Variants of a minibinder against TraD

The target was the conjugal transfer protein TraD from Alphaproteobacteria: MRAWVVKRRERTKQLIELGGLVVKAGLVDLTDDDRPTLYGALLTVADKLSGPERDHALTVWKRRGRRAFAHEAEQLHDRISSNPQPTSRESGS

The starting design, an 87-residue minibinder, was the first reference: SKEEFNMKLRMAITAHERYMVDLAKKVPTGTKEQIAKAKKSVESHEESVKALKDMEDSFTDDQKEMTKLLEEAVTKAKAAVEAAAAQ

Predicted complex (target, then binder):
């Protein structure tokens, strides 16, 4: 496989992942998928990170984001556990 | 690590799939503007599905399964948009 195809594939996966974060944050729903509004909201976030609160904001947001990822993983586990076959009691997944 | 990236990509595909499922539920009662935005969103997700399927040779089975679920959700969302636009 040619090197530029590999790089394009990796960039595409990264963009899909980043878009997934915007979706999971609820921003697409909250803005009614209005692209100028969504872009403006992100610019406002970027303004805060360009100012004196940068280090504090990154610390707090990272902690919140890590908790959100963990909660999402727990919800996936709970859905698997709550939708088992009739003999699902055997594992307690 | 590769495992962390694979998990994050799977979570992202899942998030896109859920969004398409919810879009298909909302669009039948949407305004003309909401239906037009939904159409653009479906078109964007169709491109994402095509790109994901083109690279499936490098995917784990879990990622392939989520890609299939996303494709199914996008297909249903497209049909819902087309039906709503015809009204």
């Amino acid at each position: 496989m040619r090197a530029w195809v590999v790089k394009r594939r990796e960039r595409t996966k990264q963009l899909i992942e980043l878009g997934g974060l915007v979706v999971k944050a609820g921003l697409v729903d909250l803005t009614d998928d209005d692209r100028p509004t969504l872009y403006g909201a992100l610019l406002t976030v970027a303004d805060k990170l360009s100012g004196p609160e940068r280090d504090h904001a990154l610390t707090v947001w990272k902690r919140r984001g890590r908790r959100a990822f963990a909660h999402e993983a727990e919800q996936l586990h709970d859905r698997i556990s709550s939708n088992p076959q009739p003999t699902s009691r055997e594992s307690g997944s | 690590s590769k495992e962390e990236f694979n998990m994050k990509l799977r979570m992202a595909i899942t998030a896109h799939e859920r969004y398409m499922v919810d879009l298909a539920k909302k669009v039948p009662t949407g305004t003309k503007e909401q239906i037009a935005k939904a159409k653009k969103s479906v078109e964007s997700h169709e491109e994402s599905v095509k790109a994901l399927k083109d690279m499936e040779d490098s995917f784990t089975d879990d990622q392939k399964e989520m890609t299939k679920l996303l494709e199914e959700a996008v297909t249903k969302a497209k049909a819902a948009v087309e039906a709503a636009a015809a009204q």

Every structure and every verdict on binding came from computational prediction, not measurement.

The first mutant, Ala12His, changed an alanine in the binder's first helix that rested against target Glu17. With this change, the mutant was predicted to bind far worse than the reference. It could not be placed on the target with confidence, so its contacts were unknown. The position probably had too little room for a histidine ring.

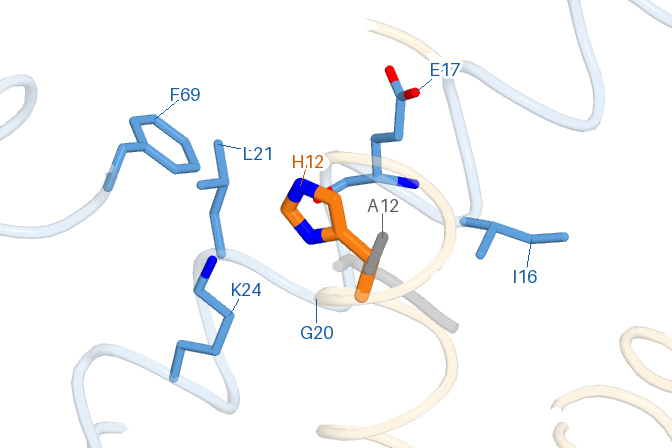
Ala12His near target Ile16, Glu17 and Gly20, with the old side chain gray, the new one orange and target residues blue. Here and below, any dashes link polar atoms that lie close in one sampled model; the description keeps to bonds found in a majority of the models.

Ser58Glu replaced a serine in the second helix that only grazed target Lys13. Predicted binding improved greatly, and this mutant became the reference. Glu58 formed salt bridges with target Arg9 and Lys13, which apparently outweighed its closeness to the like charge of target Glu10. Elsewhere, binder Lys37 traded a salt bridge with target Asp34 for a hydrogen bond to the backbone of target Asp32.

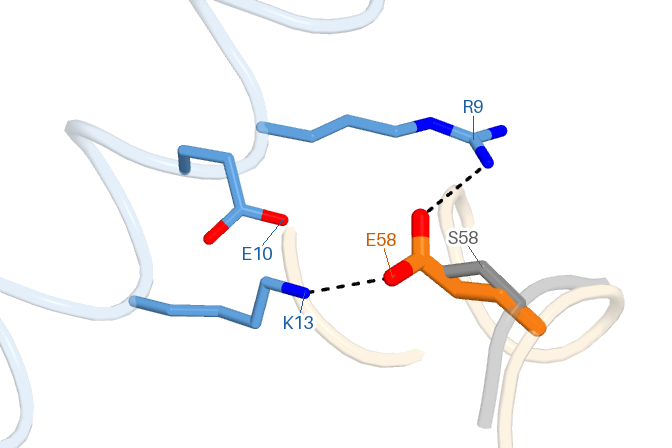
Ser58Glu with target Arg9, Glu10 and Lys13.

Ser48Asn+Leu52Lys altered two second-helix residues facing target Ile16, which the serine brushed and the leucine packed against. The computed verdict was a large loss of binding, and both changes were dropped. No reliable bound arrangement emerged. Putting a charged lysine against a hydrophobic isoleucine was a plausible cause, although the asparagine could also have contributed.

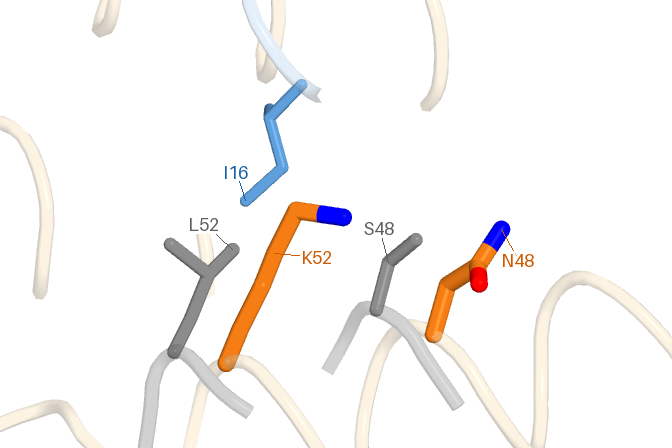
Ser48Asn+Leu52Lys with target Ile16.

Ala15Val+Leu52Met changed a first-helix alanine lying against target Lys24 and the same leucine on target Ile16. The predicted consequence was greatly weakened binding, so the reference stood. The complex was again too uncertain to interpret. Valine, branched close to the backbone, may have crowded a tight spot, or flexible methionine may have fitted less well than leucine.

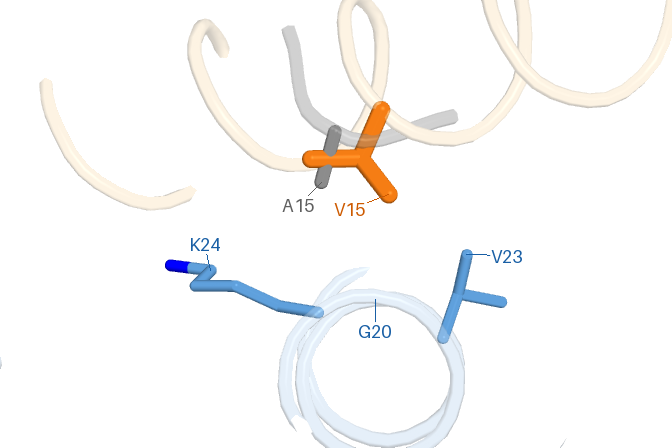
Ala15Val with target Gly20, Val23 and Lys24.

Lys8Arg+Arg10Leu lay in the first helix, where the lysine contacted target Phe69 and the arginine scarcely reached target Leu76 and Ile80. Given these changes, the mutant was expected to surpass the reference in binding, and it took over that role. Arg8 lay against target Glu17 as well as Phe69, while Leu10 settled onto target Leu76. Leucine probably suited that hydrophobic surface better than a charged residue, but the credit could not be divided between the changes.

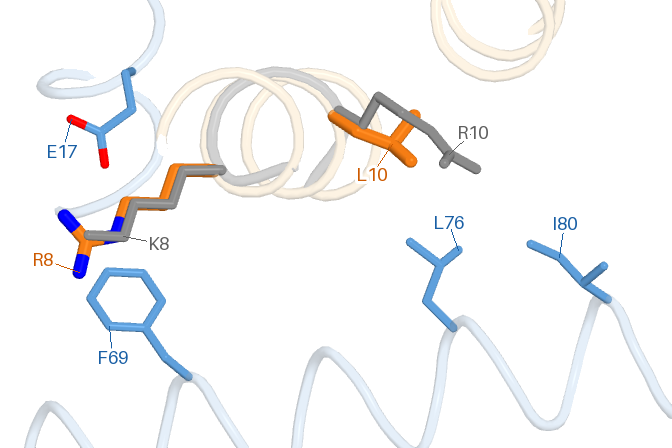
Lys8Arg+Arg10Leu with target Glu17, Phe69, Leu76 and Ile80.

Asp54Glu+Glu58Phe changed an aspartate whose backbone hydrogen-bonded to target Arg9 and the glutamate that paired with target Arg9 and Lys13. For this mutant, modelled binding strength shrank sharply, and the reference was kept. There was no trustworthy placement on the target. Phenylalanine could not replace the two salt bridges, which seemed a likelier cause than lengthening the acid at position 54, though neither change was tested alone.

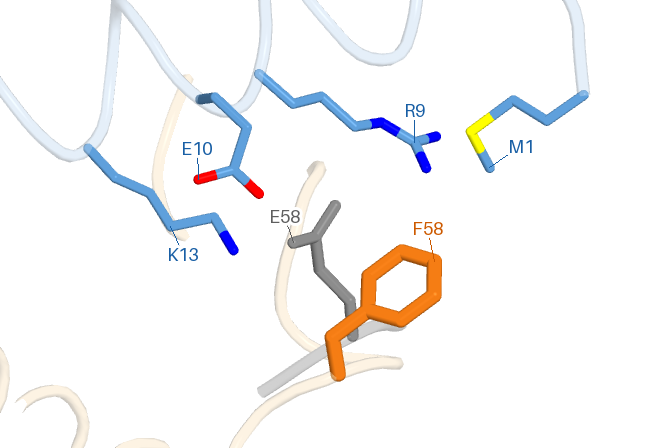
Glu58Phe with target Arg9, Glu10 and Lys13.

His16Ser+Lys37Asn involved two residues that bonded to the target's backbone. The histidine lay over target Gly19 and Gly20 and hydrogen-bonded to Ile16 and Gly20, while the lysine bonded to target Asp32. With these changes made, the reference remained the better predicted binder. Asn37 kept its hydrogen bond, but Ser16 lost the histidine's contacts and only skimmed target Val23. Serine was probably too short to reach the backbone exposed at the glycines. Among other shifts, binder Glu33 came near the like charge of target Asp34.

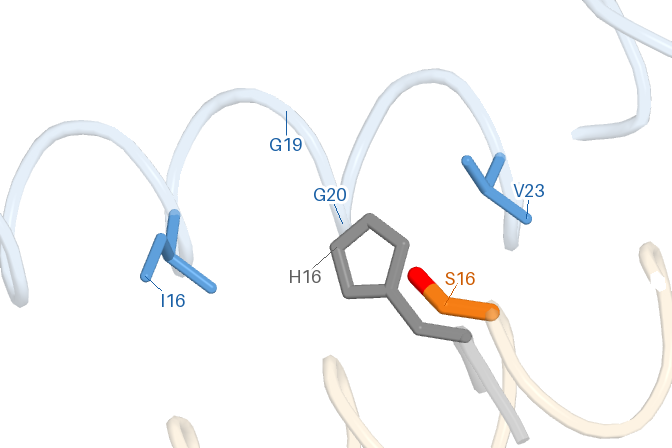
His16Ser with target Ile16, Gly19, Gly20 and Val23.

Ala51Leu+Met55Gln changed a second-helix alanine in faint contact with target Thr12 and a methionine spanning target Arg9, Thr12 and Lys13. Predicted binding suffered badly, and the pair was set aside. Leu51 packed against Thr12, while Gln55 retained only Arg9 and Lys13. A polar amide may have covered the nonpolar parts of these side chains less well than methionine, or the larger leucine may have disturbed the fit.

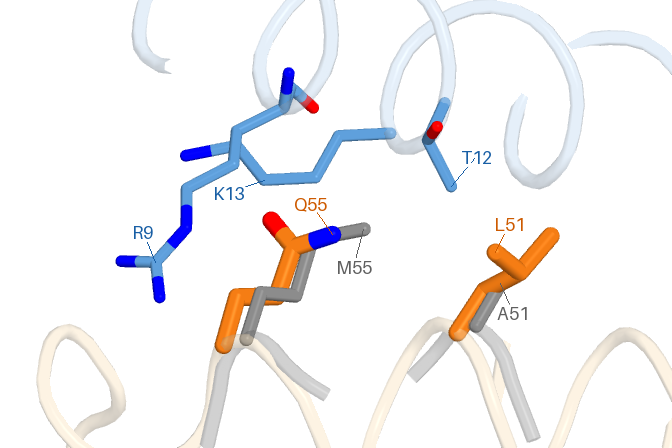
Ala51Leu+Met55Gln with target Arg9, Thr12 and Lys13.

Leu10Met+Arg18Trp replaced the leucine on target Leu76 and a first-helix arginine close to the like charge of target Arg79. The predicted binding call was a loss, leaving the reference in place. Met10 still contacted Leu76, Trp18 hardly reached target Asp29, and binder Arg8 gained a salt bridge with target Glu17. These contacts did not explain the decline.

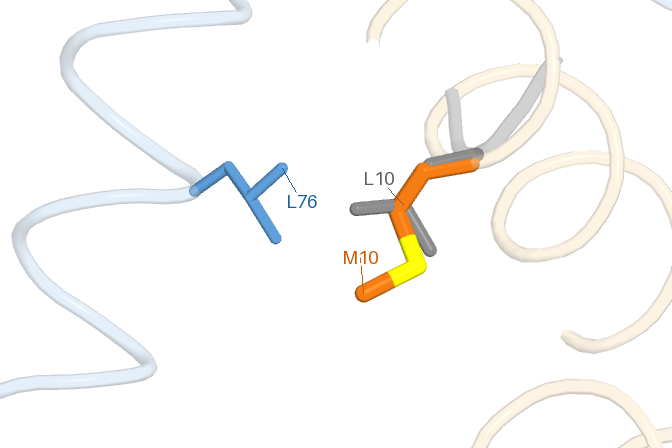
Leu10Met with target Leu76.

Phe5Ser+Asp22Arg changed opposite ends of the first helix. The phenylalanine leaned on target Lys13 and Gln14, and the aspartate had no consistent partner. The computed consequence was strengthened binding, and both changes entered the reference. Ser5 only brushed target Glu17, while Arg22 formed a salt bridge with target Asp29. Binder Ala12 also gained contact with target Ile16, and binder Gln34 touched and hydrogen-bonded to target Asp32. Reversing the charge near this acidic stretch plausibly helped, although its effect was not isolated.

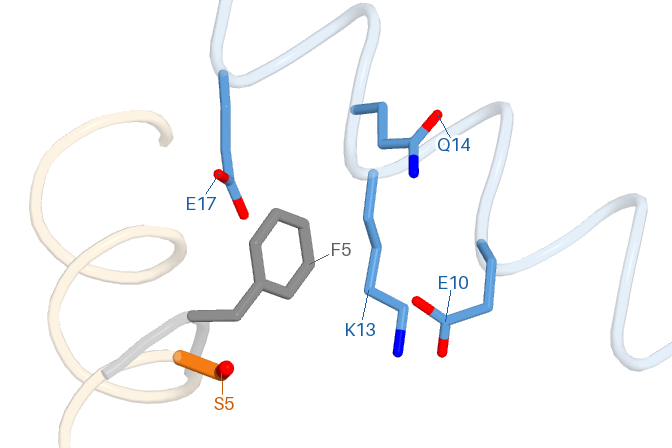
Phe5Ser with target Lys13, Gln14 and Glu17.

Tyr19Phe removed the hydroxyl from a first-helix ring resting on target Val23 and Val28. Given this change, the mutant was expected to roughly equal the reference in binding, and tyrosine was retained. Phe19 contacted the same two valines, suggesting that hydrophobic packing mattered here and the hydroxyl added little.

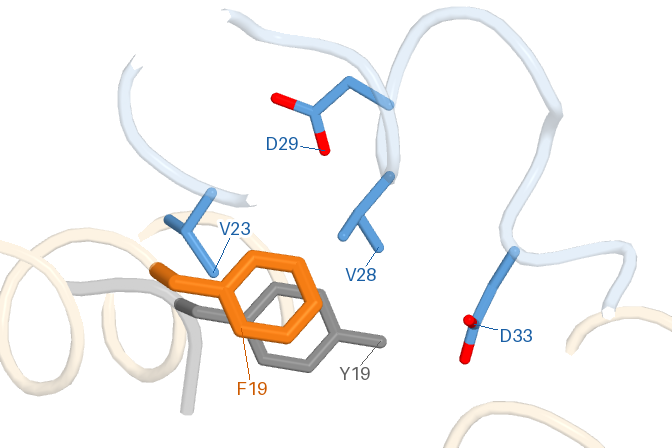
Tyr19Phe with target Val23, Val28 and Asp29.

Met55Asp put a short acid in place of the methionine lying across target Arg9, Thr12 and Lys13. For this mutant, predicted binding strength fell steeply, and methionine stayed. Asp55 formed salt bridges with the target's Arg8 and Arg9 and still packed against Arg9, but lost Thr12 and Lys13. The new charge pairs apparently could not repay the loss of a long nonpolar side chain, a reading consistent with the earlier glutamine mutant.

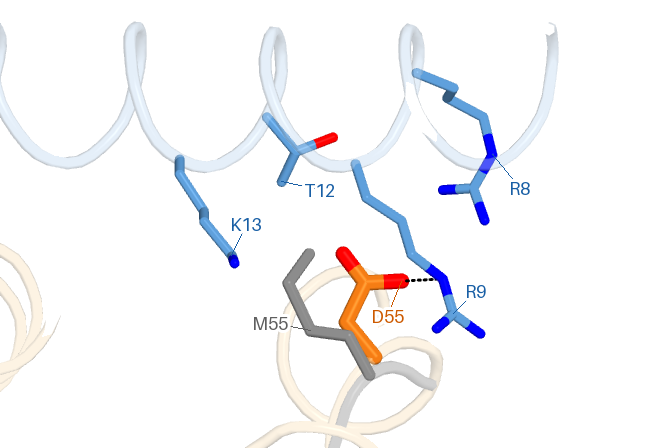
Met55Asp with target Arg8, Arg9, Thr12 and Lys13.

Arg8Asp reversed the charge of a binder residue that, in the current reference, only grazed target Glu17. With this change, the mutant was predicted to about match the reference as a binder, and it was not adopted. Asp8 made equally slight contact with Glu17, so charge at this position seemed to count for little.

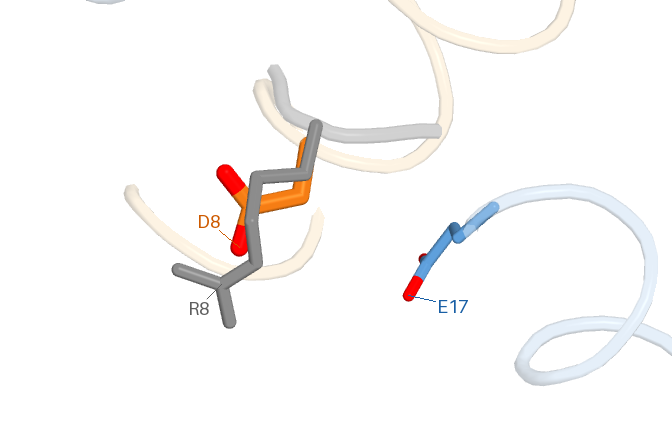
Binder Arg8Asp with target Glu17.

Ala12Gly removed the methyl group that sat against target Ile16 and Glu17. Modelled binding was essentially unaffected, and alanine was kept. Gly12 made only glancing contact with target Ile16 and Gly20, but binder Leu9 gained packing against Ile16, and binder Ala15 against target Gly20 and Val23. These neighbours may have compensated. Together with the histidine mutant, this suggested that position 12 chiefly needed to be small.

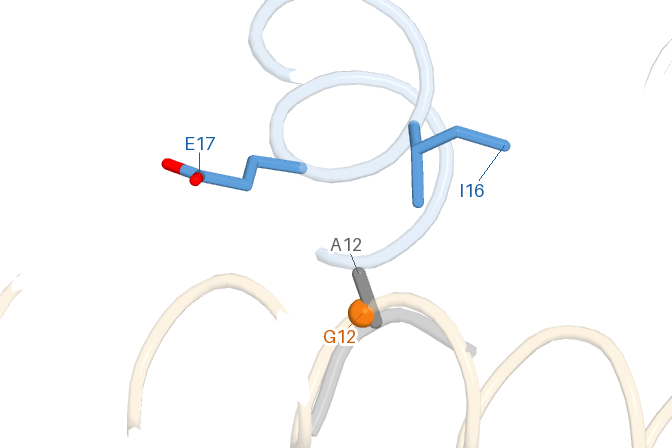
Ala12Gly with target Ile16 and Glu17.

Met11Val+His16Tyr changed a first-helix methionine on target Phe69 and Glu72 and the histidine over target Gly19 and Gly20. The computed call was no appreciable change in binding, and the reference stood. Val11 kept both partners. Tyr16 preserved the glycine contacts and both backbone hydrogen bonds, adding packing against target Ile16 and Val23. Other contacts came and went, with binder Gln34 losing target Asp32. A polar aromatic ring thus seemed able to fill the histidine's role, though the two changes might have offset each other.

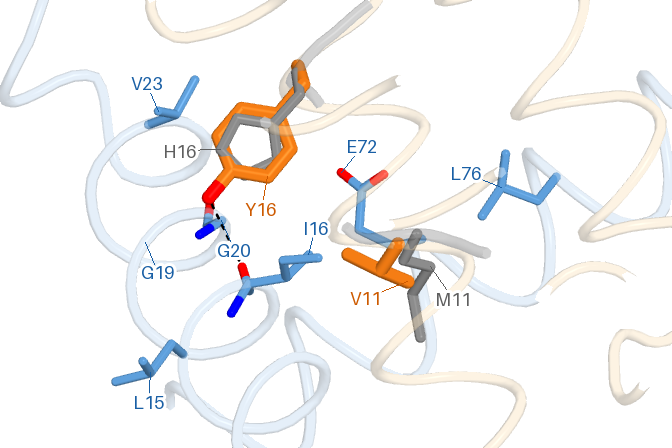
Met11Val+His16Tyr with target Ile16, Gly19, Gly20, Val23 and Glu72.

Ser48Met lengthened the second-helix serine that scarcely reached target Ile16. The predicted consequence was stronger binding, and this mutant became the reference. Met48 packed against Ile16 alongside binder Leu52, while binder Gln34 lost its packing against target Asp32 but kept the hydrogen bond. The longer, nonpolar side chain probably buried hydrophobic surface that serine had left uncovered.

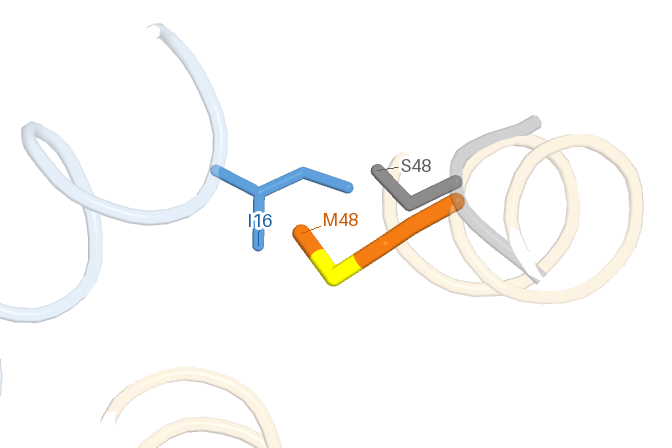
Ser48Met with target Ile16.

Tyr19Leu+Asp54Leu replaced the tyrosine on target Val23 and Val28 and the aspartate whose backbone bonded to target Arg9. Given these changes, the mutant was expected to bind about as well as the reference, which was retained. Leu19 touched both valines and Leu54 kept the hydrogen bond. Binder Ala15 gained contact with target Val23, and binder Arg8 lost a salt bridge that it made with target Glu17 in this reference. Position 19 apparently did not need a ring, nor the backbone bond at 54 an acidic side chain.

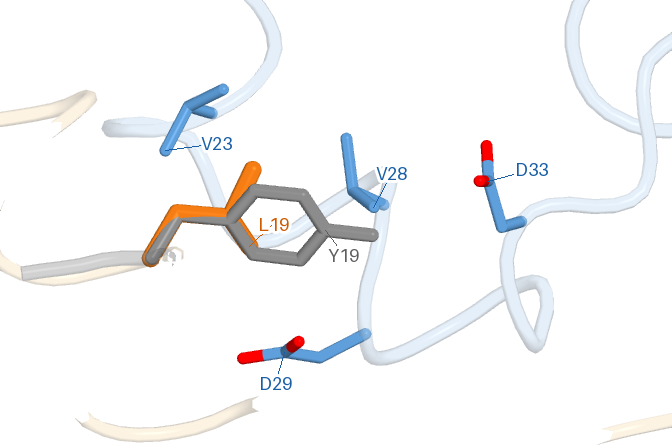
Tyr19Leu with target Val23, Val28 and Asp29.

The best design overall was the Ser48Met mutant, which carried Phe5Ser+Lys8Arg+Arg10Leu+Asp22Arg+Ser48Met+Ser58Glu relative to the start. It was predicted to bind far better than the starting design, with a confidently modelled interface.

Its sequence was: SKEESNMRLLMAITAHERYMVRLAKKVPTGTKEQIAKAKKSVESHEEMVKALKDMEDEFTDDQKEMTKLLEEAVTKAKAAVEAAAAQ

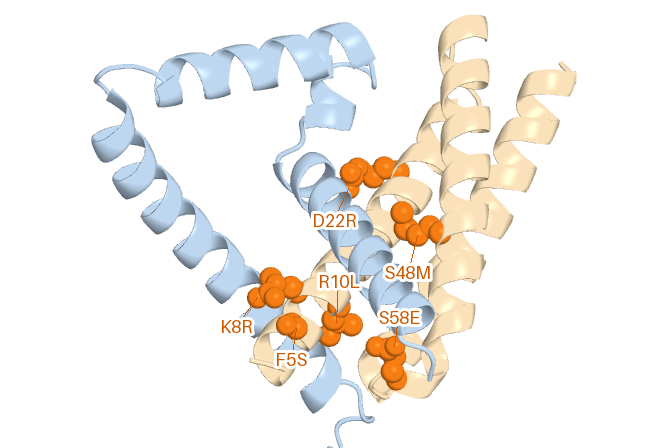
The whole final complex, with the target pale blue, the binder pale orange and side chains that differ from the start as orange spheres.

Taken together, the predictions favored a binder with nonpolar packing in the middle of the site and complementary charges at its ends. The clearest single gains came from glutamate at binder position 58, facing target Arg9 and Lys13, and methionine at 48, covering target Ile16 beside binder Leu52. Binder Asp57 also paired with target Arg9, while at the acidic end binder Arg22 and Lys26 paired with target Asp29. Arg22, like Leu10 on target Leu76, was supported only as half of a double change.

Elsewhere on the binder, the predictions favored a long nonpolar side chain at 55, a small residue at 12 and probably at 15, a hydrogen-bonding ring such as histidine or tyrosine at 16, and a hydrophobic side chain, aromatic or not, at 19. Positions 8 and 54 appeared tolerant. The predictions argued against bulk at 12 and against trading the packing of Met55 for a short acid, even one that made salt bridges. Less certainly, because the changes came in pairs, they also argued against a charge at 52, a short side chain at 16 and removing the acid at 58.